# Tuning a minibinder against an Actinomyces HAD family hydrolase

The target is a HAD family hydrolase from Actinomyces, possibly one domain of the full protein.

Target sequence: MSPLRLPPPTRAVLVDIDGVLVDHRRASDRASYLWASGLEGWELGPRETAELWEAIDRRHFARYQAGELDFSGQLRERVREFVPGGSALSDAEADAHMAAYRAIYRRLWRAYDDVASFLARLEALRAAREQAAAAGGPAAPLAVAYLTNGDAPSQEEKLAAVGARVAGWEMLASAQMGATKPDPAIFSTACARLGVAPAEALMIGDDVGADVDGALAVGMPVVHLRRGDQGPSRAVPTVTSLDEIEF

Starting minibinder, 65 residues: MTLEEIEDILLNGSPEELLKMFKKFIKAKNSDVDEIYEYFKEIFPPGVSPERTQIIFKLLKLVKK

Predicted complex (target, then binder):
Amino acid sequence: MSPLRLPPPTRAVLVDIDGVLVDHRRASDRASYLWASGLEGWELGPRETAELWEAIDRRHFARYQAGELDFSGQLRERVREFVPGGSALSDAEADAHMAAYRAIYRRLWRAYDDVASFLARLEALRAAREQAAAAGGPAAPLAVAYLTNGDAPSQEEKLAAVGARVAGWEMLASAQMGATKPDPAIFSTACARLGVAPAEALMIGDDVGADVDGALAVGMPVVHLRRGDQGPSRAVPTVTSLDEIEF
Amino acid sequence: MTLEEIEDILLNGSPEELLKMFKKFIKAKNSDVDEIYEYFKEIFPPGVSPERTQIIFKLLKLVKK
């Protein structure tokens, strides 16, 4: 695979968190089993538990993206569907279950092996462009931000826990921005905050719908990170590791 | 079970307490004990010694049917 280089007009890089920097799926798969195995009557093994939790997660997160549930509501509906006999759980009971799951989930956060090098190389480019611009050079400054469907305090905690929080990079989280990927509004707002046109930004993400299709819909260049080389693809620059991206 | 309860049993639990907890987590006929052990290792609290780690692994294998 030939290295992928930034397009020449790039003035901003937007980086997803889950699936790009933090191995959310590994953490959630394991946490779901460790938590669920303590539930009365739980009989599924690790793989089946993780598959069920992921499917339920995806279904209710889609309802949040559609505006049918708020962020807390989609967490509660996951619990109500997952826990045996859980349809009758109160909000407080669902919240207690989610807290028990999340306590384990937090302990299992890891960055992918290629993340530390990627962050260092991207920050070195950002710093070099900042210095060159300050000295009157031809290169435009580069803005870097996290762009995530999530809650900013939670994502800040996650990044700090795995050593993936780069000082000075902006946090652009859907819960605080009032729109989710792939809604054009989140991309437009991100670009406005960074002072760039969509065509001047590069999205780096793993989710075909939220990241790739979302970025394409606003004319934003995108690199699709297909970890595991699985799932649907698009006619866009595609990598299987962050090591394949050169700055 | 809460994470705190799990951690306390991993760090301080008797062999009987460890076995009781592991029976809750190894219910499926096809459970991979090595995989489940790796899950527990990742949530070990500070202070679980190498010797206690070996005891935990052996007890986990005893639960498998």
């Amino acid at each position: 695979m030939s290295p992928l280089r930034l397009p020449p007009p790039t003035r901003a890089v937007l980086v997803d968190i889950d699936g790009v920097l933090v191995d959310h799926r590994r953490a959630s798969d394991r946490a779901s089993y460790l938590w669920a195995s303590g539930l009365e009557g739980w009989e599924l093994g690790p793989r089946e538990t993780a598959e069920l939790w992921e499917a339920i997660d995806r279904r209710h997160f889609a309802r949040y993206q559609a505006g049918e549930l708020d962020f807390s509501g989609q967490l509660r509906e996951r619990v109500r569907e997952f826990v045996p006999g859980g349809s009758a759980l109160s909000d407080a009971e669902a919240d207690a279950h989610m807290a028990a799951y999340r306590a384990i989930y937090r302990r299992l956060w890891r960055a992918y092996d290629d993340v530390a090098s990627f962050l260092a190389r991207l920050e070195a480019l950002r710093a070099a462009r900042e210095q060159a611009a300050a000295a009157g050079g031809p290169a435009a400054p580069l803005a870097v931000a996290y762009l995530t469907n999530g809650d900013a305090p939670s994502q800040e905690e996650k990044l700090a826990a795995v050593g993936a929080r780069v000082a000075g990079w902006e946090m652009l989280a859907s819960a605080q921005m009032g729109a989710t990927k792939p809604d054009p509004a989140i991309f437009s707002t991100a670009c406005a905050r960074l002072g760039v046109a969509p065509a001047e930004a590069l999205m780096i993400g793993d989710d075909v719908g939220a990241d790739v299709d979302g970025a394409l819909a606003v004319g934003m260049p995108v690199v699709h990170l297909r970890r595991g080389d699985q799932g649907p693809s698009r006619a866009v620059p595609t990598v299987t590791s962050l090591d394949e991206i050169e700055f | 079970m809460t994470l705190e309860e799990i951690e306390d049993i991993l760090l301080n639990g008797s062999p009987e307490e460890l076995l009781k907890m592991f029976k809750k987590f190894i219910k499926a006929k096809n459970s991979d004990v090595d995989e489940i052990y790796e899950y527990f290792k990742e949530i070990f609290p500070p202070g679980v010694s190498p010797e206690r780690t070996q005891i935990i692994f052996k007890l986990l294998k005893l639960v498998k049917k």

The site is mostly helical. The target's Y33, L34, P46, A103, I104 and L108 offer nonpolar surface, while its R26, R30, R107 and R110 supply positive charge.

In the starting design, the binder's third helix lays I36, Y39, F40 and I43 against this surface, and its E42 forms salt bridges with target arginines. From the first helix, L3 and E7 reach the area around target R107. The binder's F25 and K27 add hydrogen bonds at target Y33, S37 and W42.

Each mutant is compared with the reference, the best design up to that point, and all changes are in the binder. The structures and effects described here are predictions from a model, and none has been checked by experiment.

## 1. S31T/E35D

S31 lies in a loop with no lasting target contact, and E35, in the third helix, only grazes target P46. Changing both leaves predicted binding about the same, so the reference stays. T31 now rests against target P46, while the shorter D35 no longer reaches it. The two effects may cancel, or both may be minor.

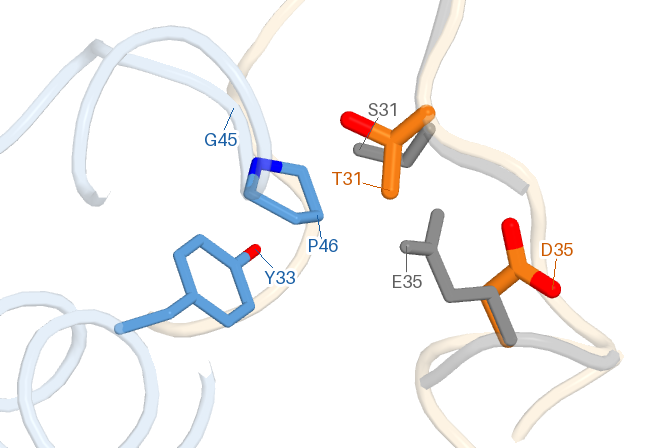
S31T/E35D near target Y33, G45 and P46, with old side chains in gray, new ones in orange and target residues in blue. Dashes in these pictures mark polar contacts in a single prediction; the text counts only contacts that most of the models share.

## 2. I9L

I9, in the first helix, has no regular partner on the target. Swapping it for leucine is predicted to be neutral, and the change is not kept. L9 also stays clear of the target, and the binder's fold probably accommodates either isomer.

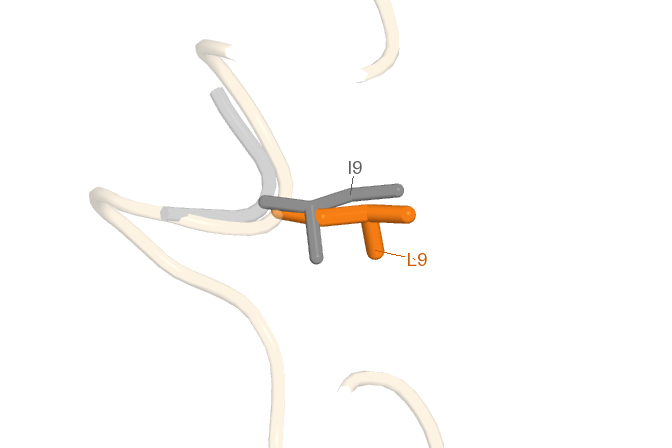
I9L, with no target residue near enough to draw.

## 3. Y39K

Y39 projects from the third helix and nestles among target R30, Y33, L34 and P46. Lysine here brings a large predicted loss of binding, and the binder can no longer be placed reliably on the target. A likely reason is that lysine gives up the broad aromatic surface while bringing positive charge close to target R30.

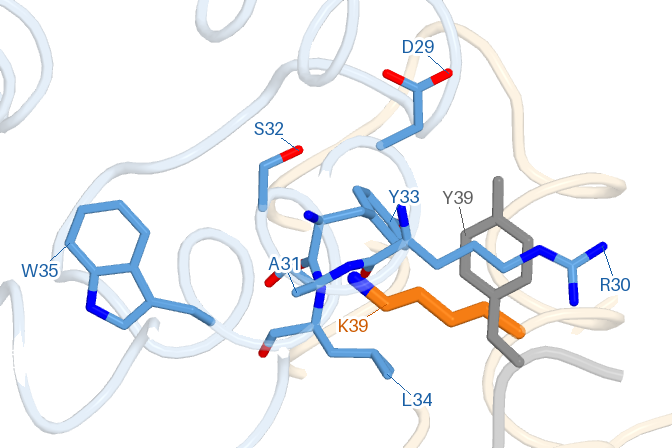
Y39K overlaid on the reference pose, with target residues including R30, Y33 and L34.

## 4. I6M/S31A

Neither I6 in the first helix nor the loop residue S31 touches the target consistently. This pair is predicted to improve binding, and the mutant becomes the reference.

M6 now lies against target I104, and the binder's E35 settles onto target P46, while A31 stays out of contact. Methionine is longer and more flexible than isoleucine, so it plausibly extends the nonpolar interface, though its share of the gain cannot be separated from alanine's.

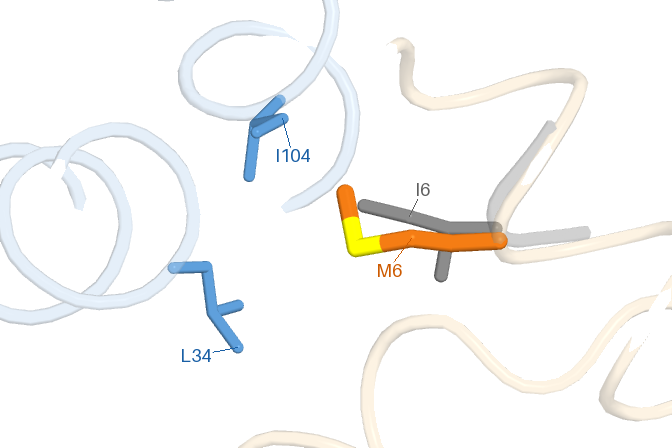
I6M beside target L34 and I104.

## 5. K24S/A28L/E42K

K24, in the second helix, brushes target S37, and the loop residue A28 skims target E43, L44 and G45. The binder's E42 is more involved, forming salt bridges with target R26 and R30 and leaning on target L108.

The combination is predicted to impair binding severely, leaving no dependable bound structure. Charge reversal at position 42 is the natural suspect, since lysine would face two arginines, but the other changes may contribute.

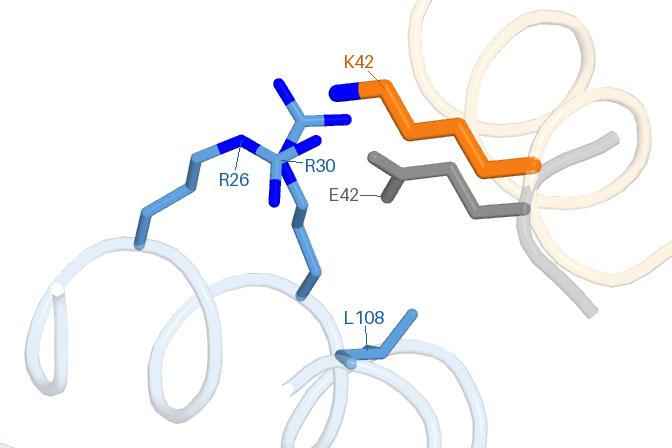
E42K overlaid on the reference pose, with target R26, R30 and L108.

## 6. L3Y/Y39E/F44L

L3 covers target A103 and I104, and Y39 fills the patch around target Y33 and L34. F44, in the loop after the third helix, hydrogen-bonds through its backbone to target R107.

The predicted loss is large, and the binding mode becomes uncertain. Glutamate might suit the charge of target R30, but it probably cannot replace the packing of a ring. Harm from the bulkier Y3 or from F44L is also possible.

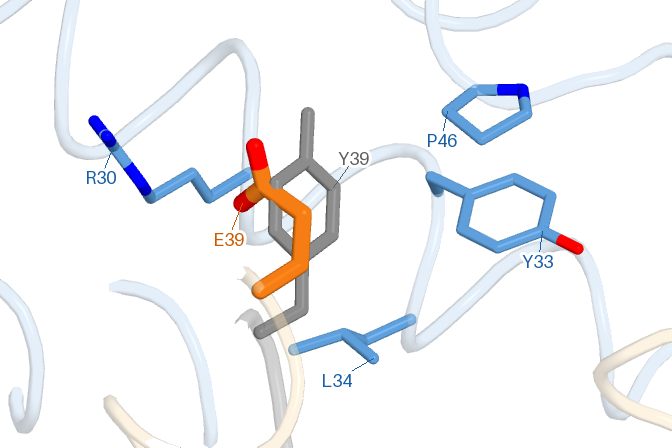
Y39E among target R30, Y33, L34 and P46.

## 7. F25V/E35Q/E42Q

F25, in the second helix, touches target L34 and S37 and makes a backbone hydrogen bond to target Y33. E35 rests on target P46, and E42 pairs with target R26 and R30.

Predicted binding falls sharply, with no trustworthy pose to inspect. Glutamine at 42 cannot form salt bridges, and valine at 25 offers much less surface than phenylalanine. Either could account for the loss.

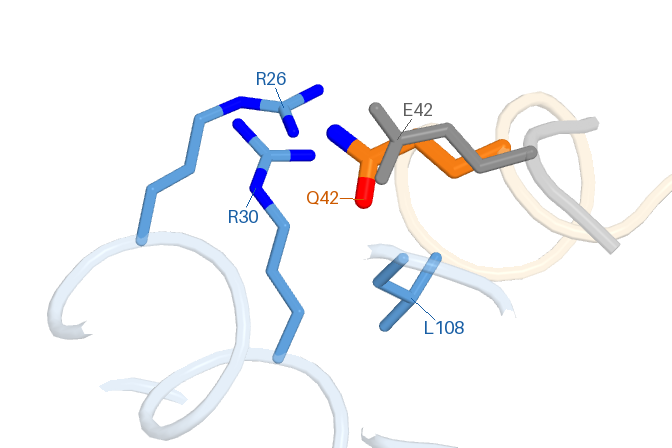
E42Q superimposed on the reference pose, beside target R26, R30 and L108.

## 8. F25L/Y39D

The binder's F25 and Y39 both contact target Y33 and L34, from different helices. Replacing the two is predicted to impair binding greatly, and no clear bound arrangement emerges. Removing both rings probably strips away much of the packing on this patch, with the short, charged aspartate an especially poor substitute.

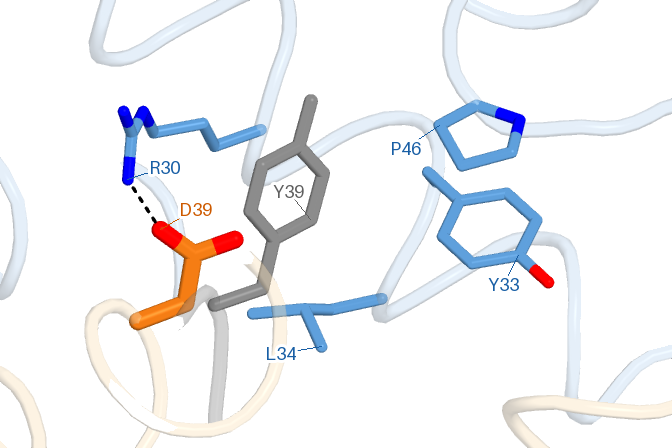
Y39D with target R30, Y33, L34 and P46.

## 9. E7K/Y39F

E7 forms a salt bridge from the first helix to target R107, while Y39 sits among target R30, Y33, L34 and P46. The mutant shows a large predicted loss, and its position on the target is unresolved.

Phenylalanine keeps the ring and lacks only the hydroxyl, so repulsion between K7 and target R107 is a tempting explanation. The hydroxyl may matter too, and this pair cannot distinguish the two ideas.

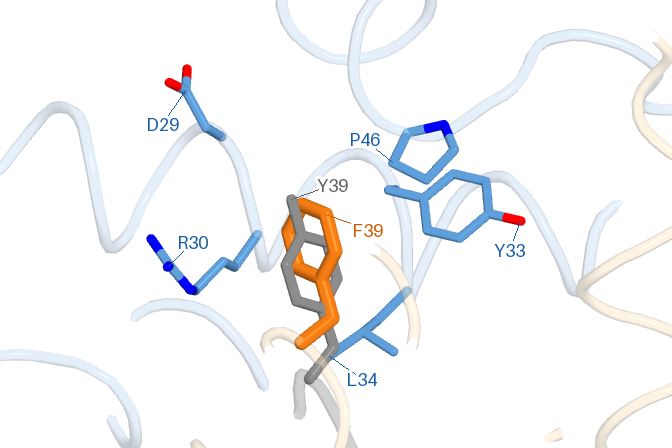
Y39F with target D29, R30, Y33, L34 and P46.

## 10. Y37H

The binder's Y37 belongs to the third helix but makes no sustained target contact. Histidine here is predicted to impair binding and is not kept. H37 does not engage the target either, so contacts do not explain the loss. Tyrosine may help support the binder's own fold.

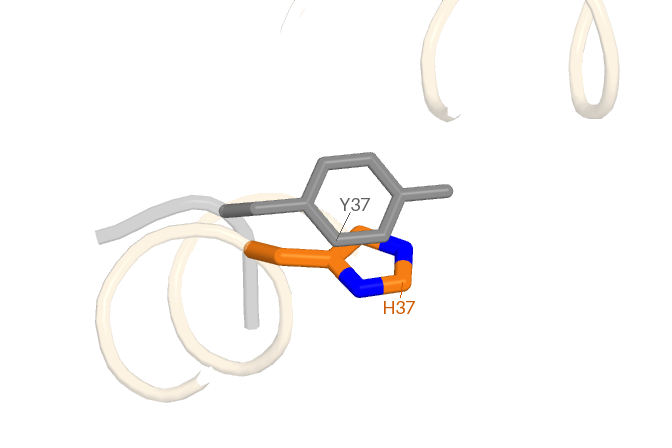
Y37H, with no target residue within drawing distance.

## 11. L3P

L3, near the start of the first helix, lies over target A103 and I104. Proline produces a predicted loss, leaving the reference in place.

P3 loses hold of the target and the binder shifts. M6 leaves target I104, and F25 loses its links to target Y33 and S37. New contacts, from E7 to target R107 and from K27 to target S37 and G38, apparently fail to compensate. Leucine may anchor this end in a way the compact, rigid proline cannot.

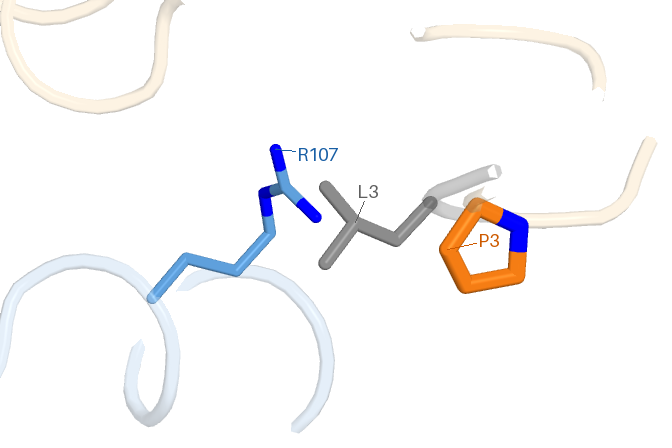
L3P near target R107, with the old binder laid onto the new pose.

## 12. A28N/E35Q

A28 lightly touches the target loop at E43, L44 and G45, and E35 rests on target P46. Together the changes give a predicted gain, and both enter the reference.

N28 has no persistent target contact, while Q35 stays on target P46. Elsewhere, F25 gains packing against target Y33, and E42 loses its packing against target R30. A neutral amide may sit more comfortably than a carboxylate on a proline ring, but neither change is tested alone. E35Q also appeared in mutant 7, which suggests that its companions drove that loss.

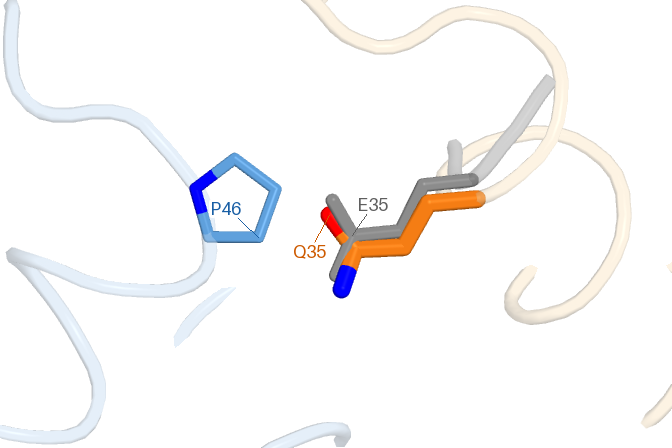
E35Q next to target P46.

## 13. E7Q/I55L/V63A

E7 holds its salt bridge with target R107, whereas I55 and V63, in the fourth helix, lie outside the interface. The trio is predicted to improve binding and is carried forward.

Q7 only grazes target R107. That arginine now hydrogen-bonds to the backbone of the binder's E42 instead of I43, and packs against I43. The salt bridge thus seems dispensable. The gain could come from this rearrangement or from effects of the fourth helix on the fold.

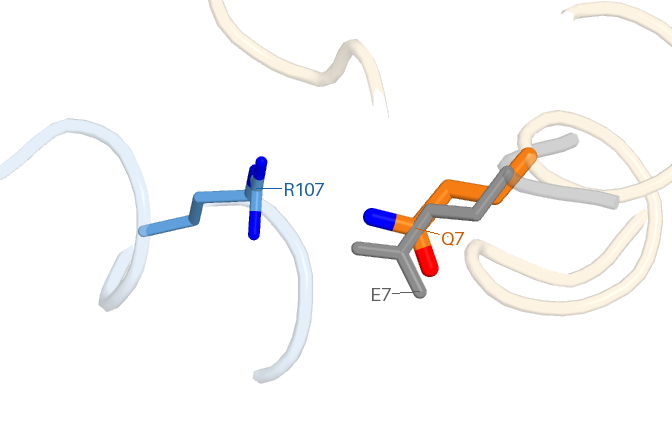
E7Q next to target R107.

## 14. Y37H/Y39D

The binder's Y37 has no stable target contact, while Y39 presses on target R30, Y33 and L34. Replacing both causes a large predicted loss, so the reference is unchanged.

H37 stays off the target. D39 touches target R30 and forms a salt bridge with it, but no longer reaches target Y33 or L34. Q35 and I36 also come away from target P46, and I36 from target Y33. A new charge pair seems a poor trade for so much packing, although Y37H, unfavorable alone, probably adds to the loss.

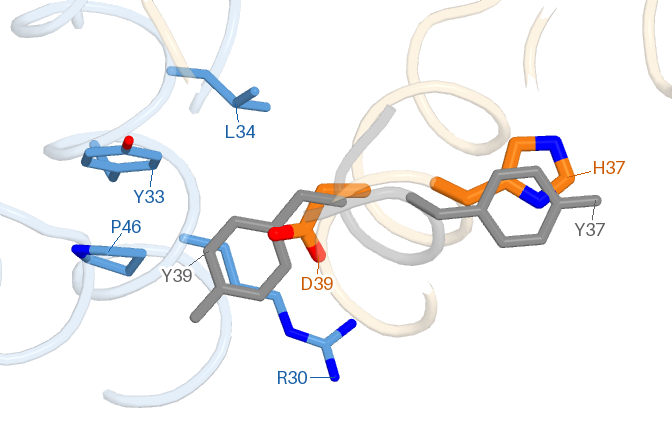
Y37H/Y39D with target R30, Y33, L34 and P46.

## 15. F40I

F40, in the third helix, sits against target L34. Isoleucine yields a predicted gain and is kept.

I40 makes only glancing contact with target L34. K27 gains packing on target W42, while F25 loses its packing on target Y33. These contacts do not clearly explain the gain, though a smaller side chain may let the binder's helices settle better.

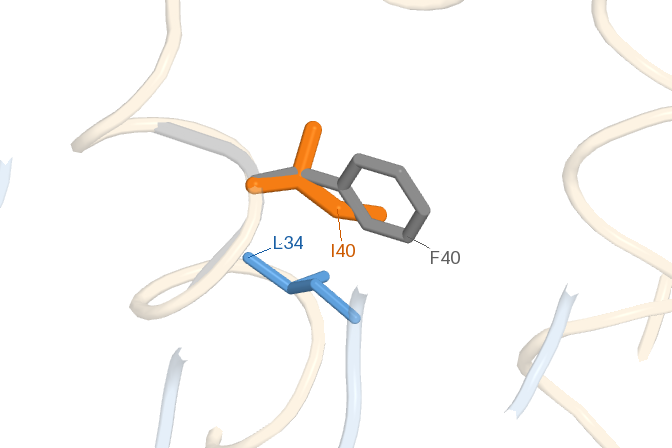
F40I beside target L34.

## The resulting design

The best design overall is mutant 15, carrying I6M/E7Q/A28N/S31A/E35Q/F40I/I55L/V63A. It shows a large predicted gain over the start, and its interface is modelled with confidence.

Final sequence: MTLEEMQDILLNGSPEELLKMFKKFIKNKNADVDQIYEYIKEIFPPGVSPERTQLIFKLLKLAKK

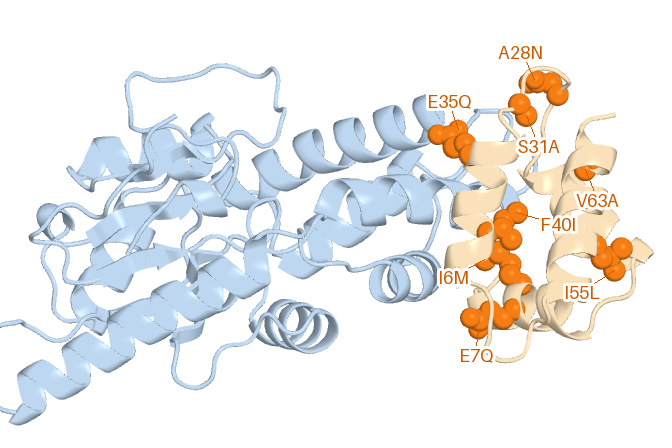
The final complex, with the target in pale blue, the binder in pale orange and side chains that differ from the start as orange spheres.

## What this target wants

The predictions favor an interface built around the binder's third helix. Tyrosine at 39 spans target R30, Y33, L34 and P46, flanked by the nonpolar I36 and I43, while glutamate at 42 pairs with target R26 and R30. Every mutant replacing Y39 or E42 has a large predicted loss, though only Y39K tests one of them alone.

Around that center, the favored design places nonpolar L3 and M6 on target I104, F25 on target L34 and S37, and K27 against target W42. Target R107 is held by the binder's backbone at 42 and 44. Neutral glutamine is acceptable at 7 and 35, and isoleucine is preferred to phenylalanine at 40.

The predictions argue against a charged residue at 39, proline at 3 and histidine at 37, even though that last position lies off the interface. Less directly, they also disfavor shrinking F25, neutralizing E42, or putting lysine at 7 or 42, where it would face the target's arginines.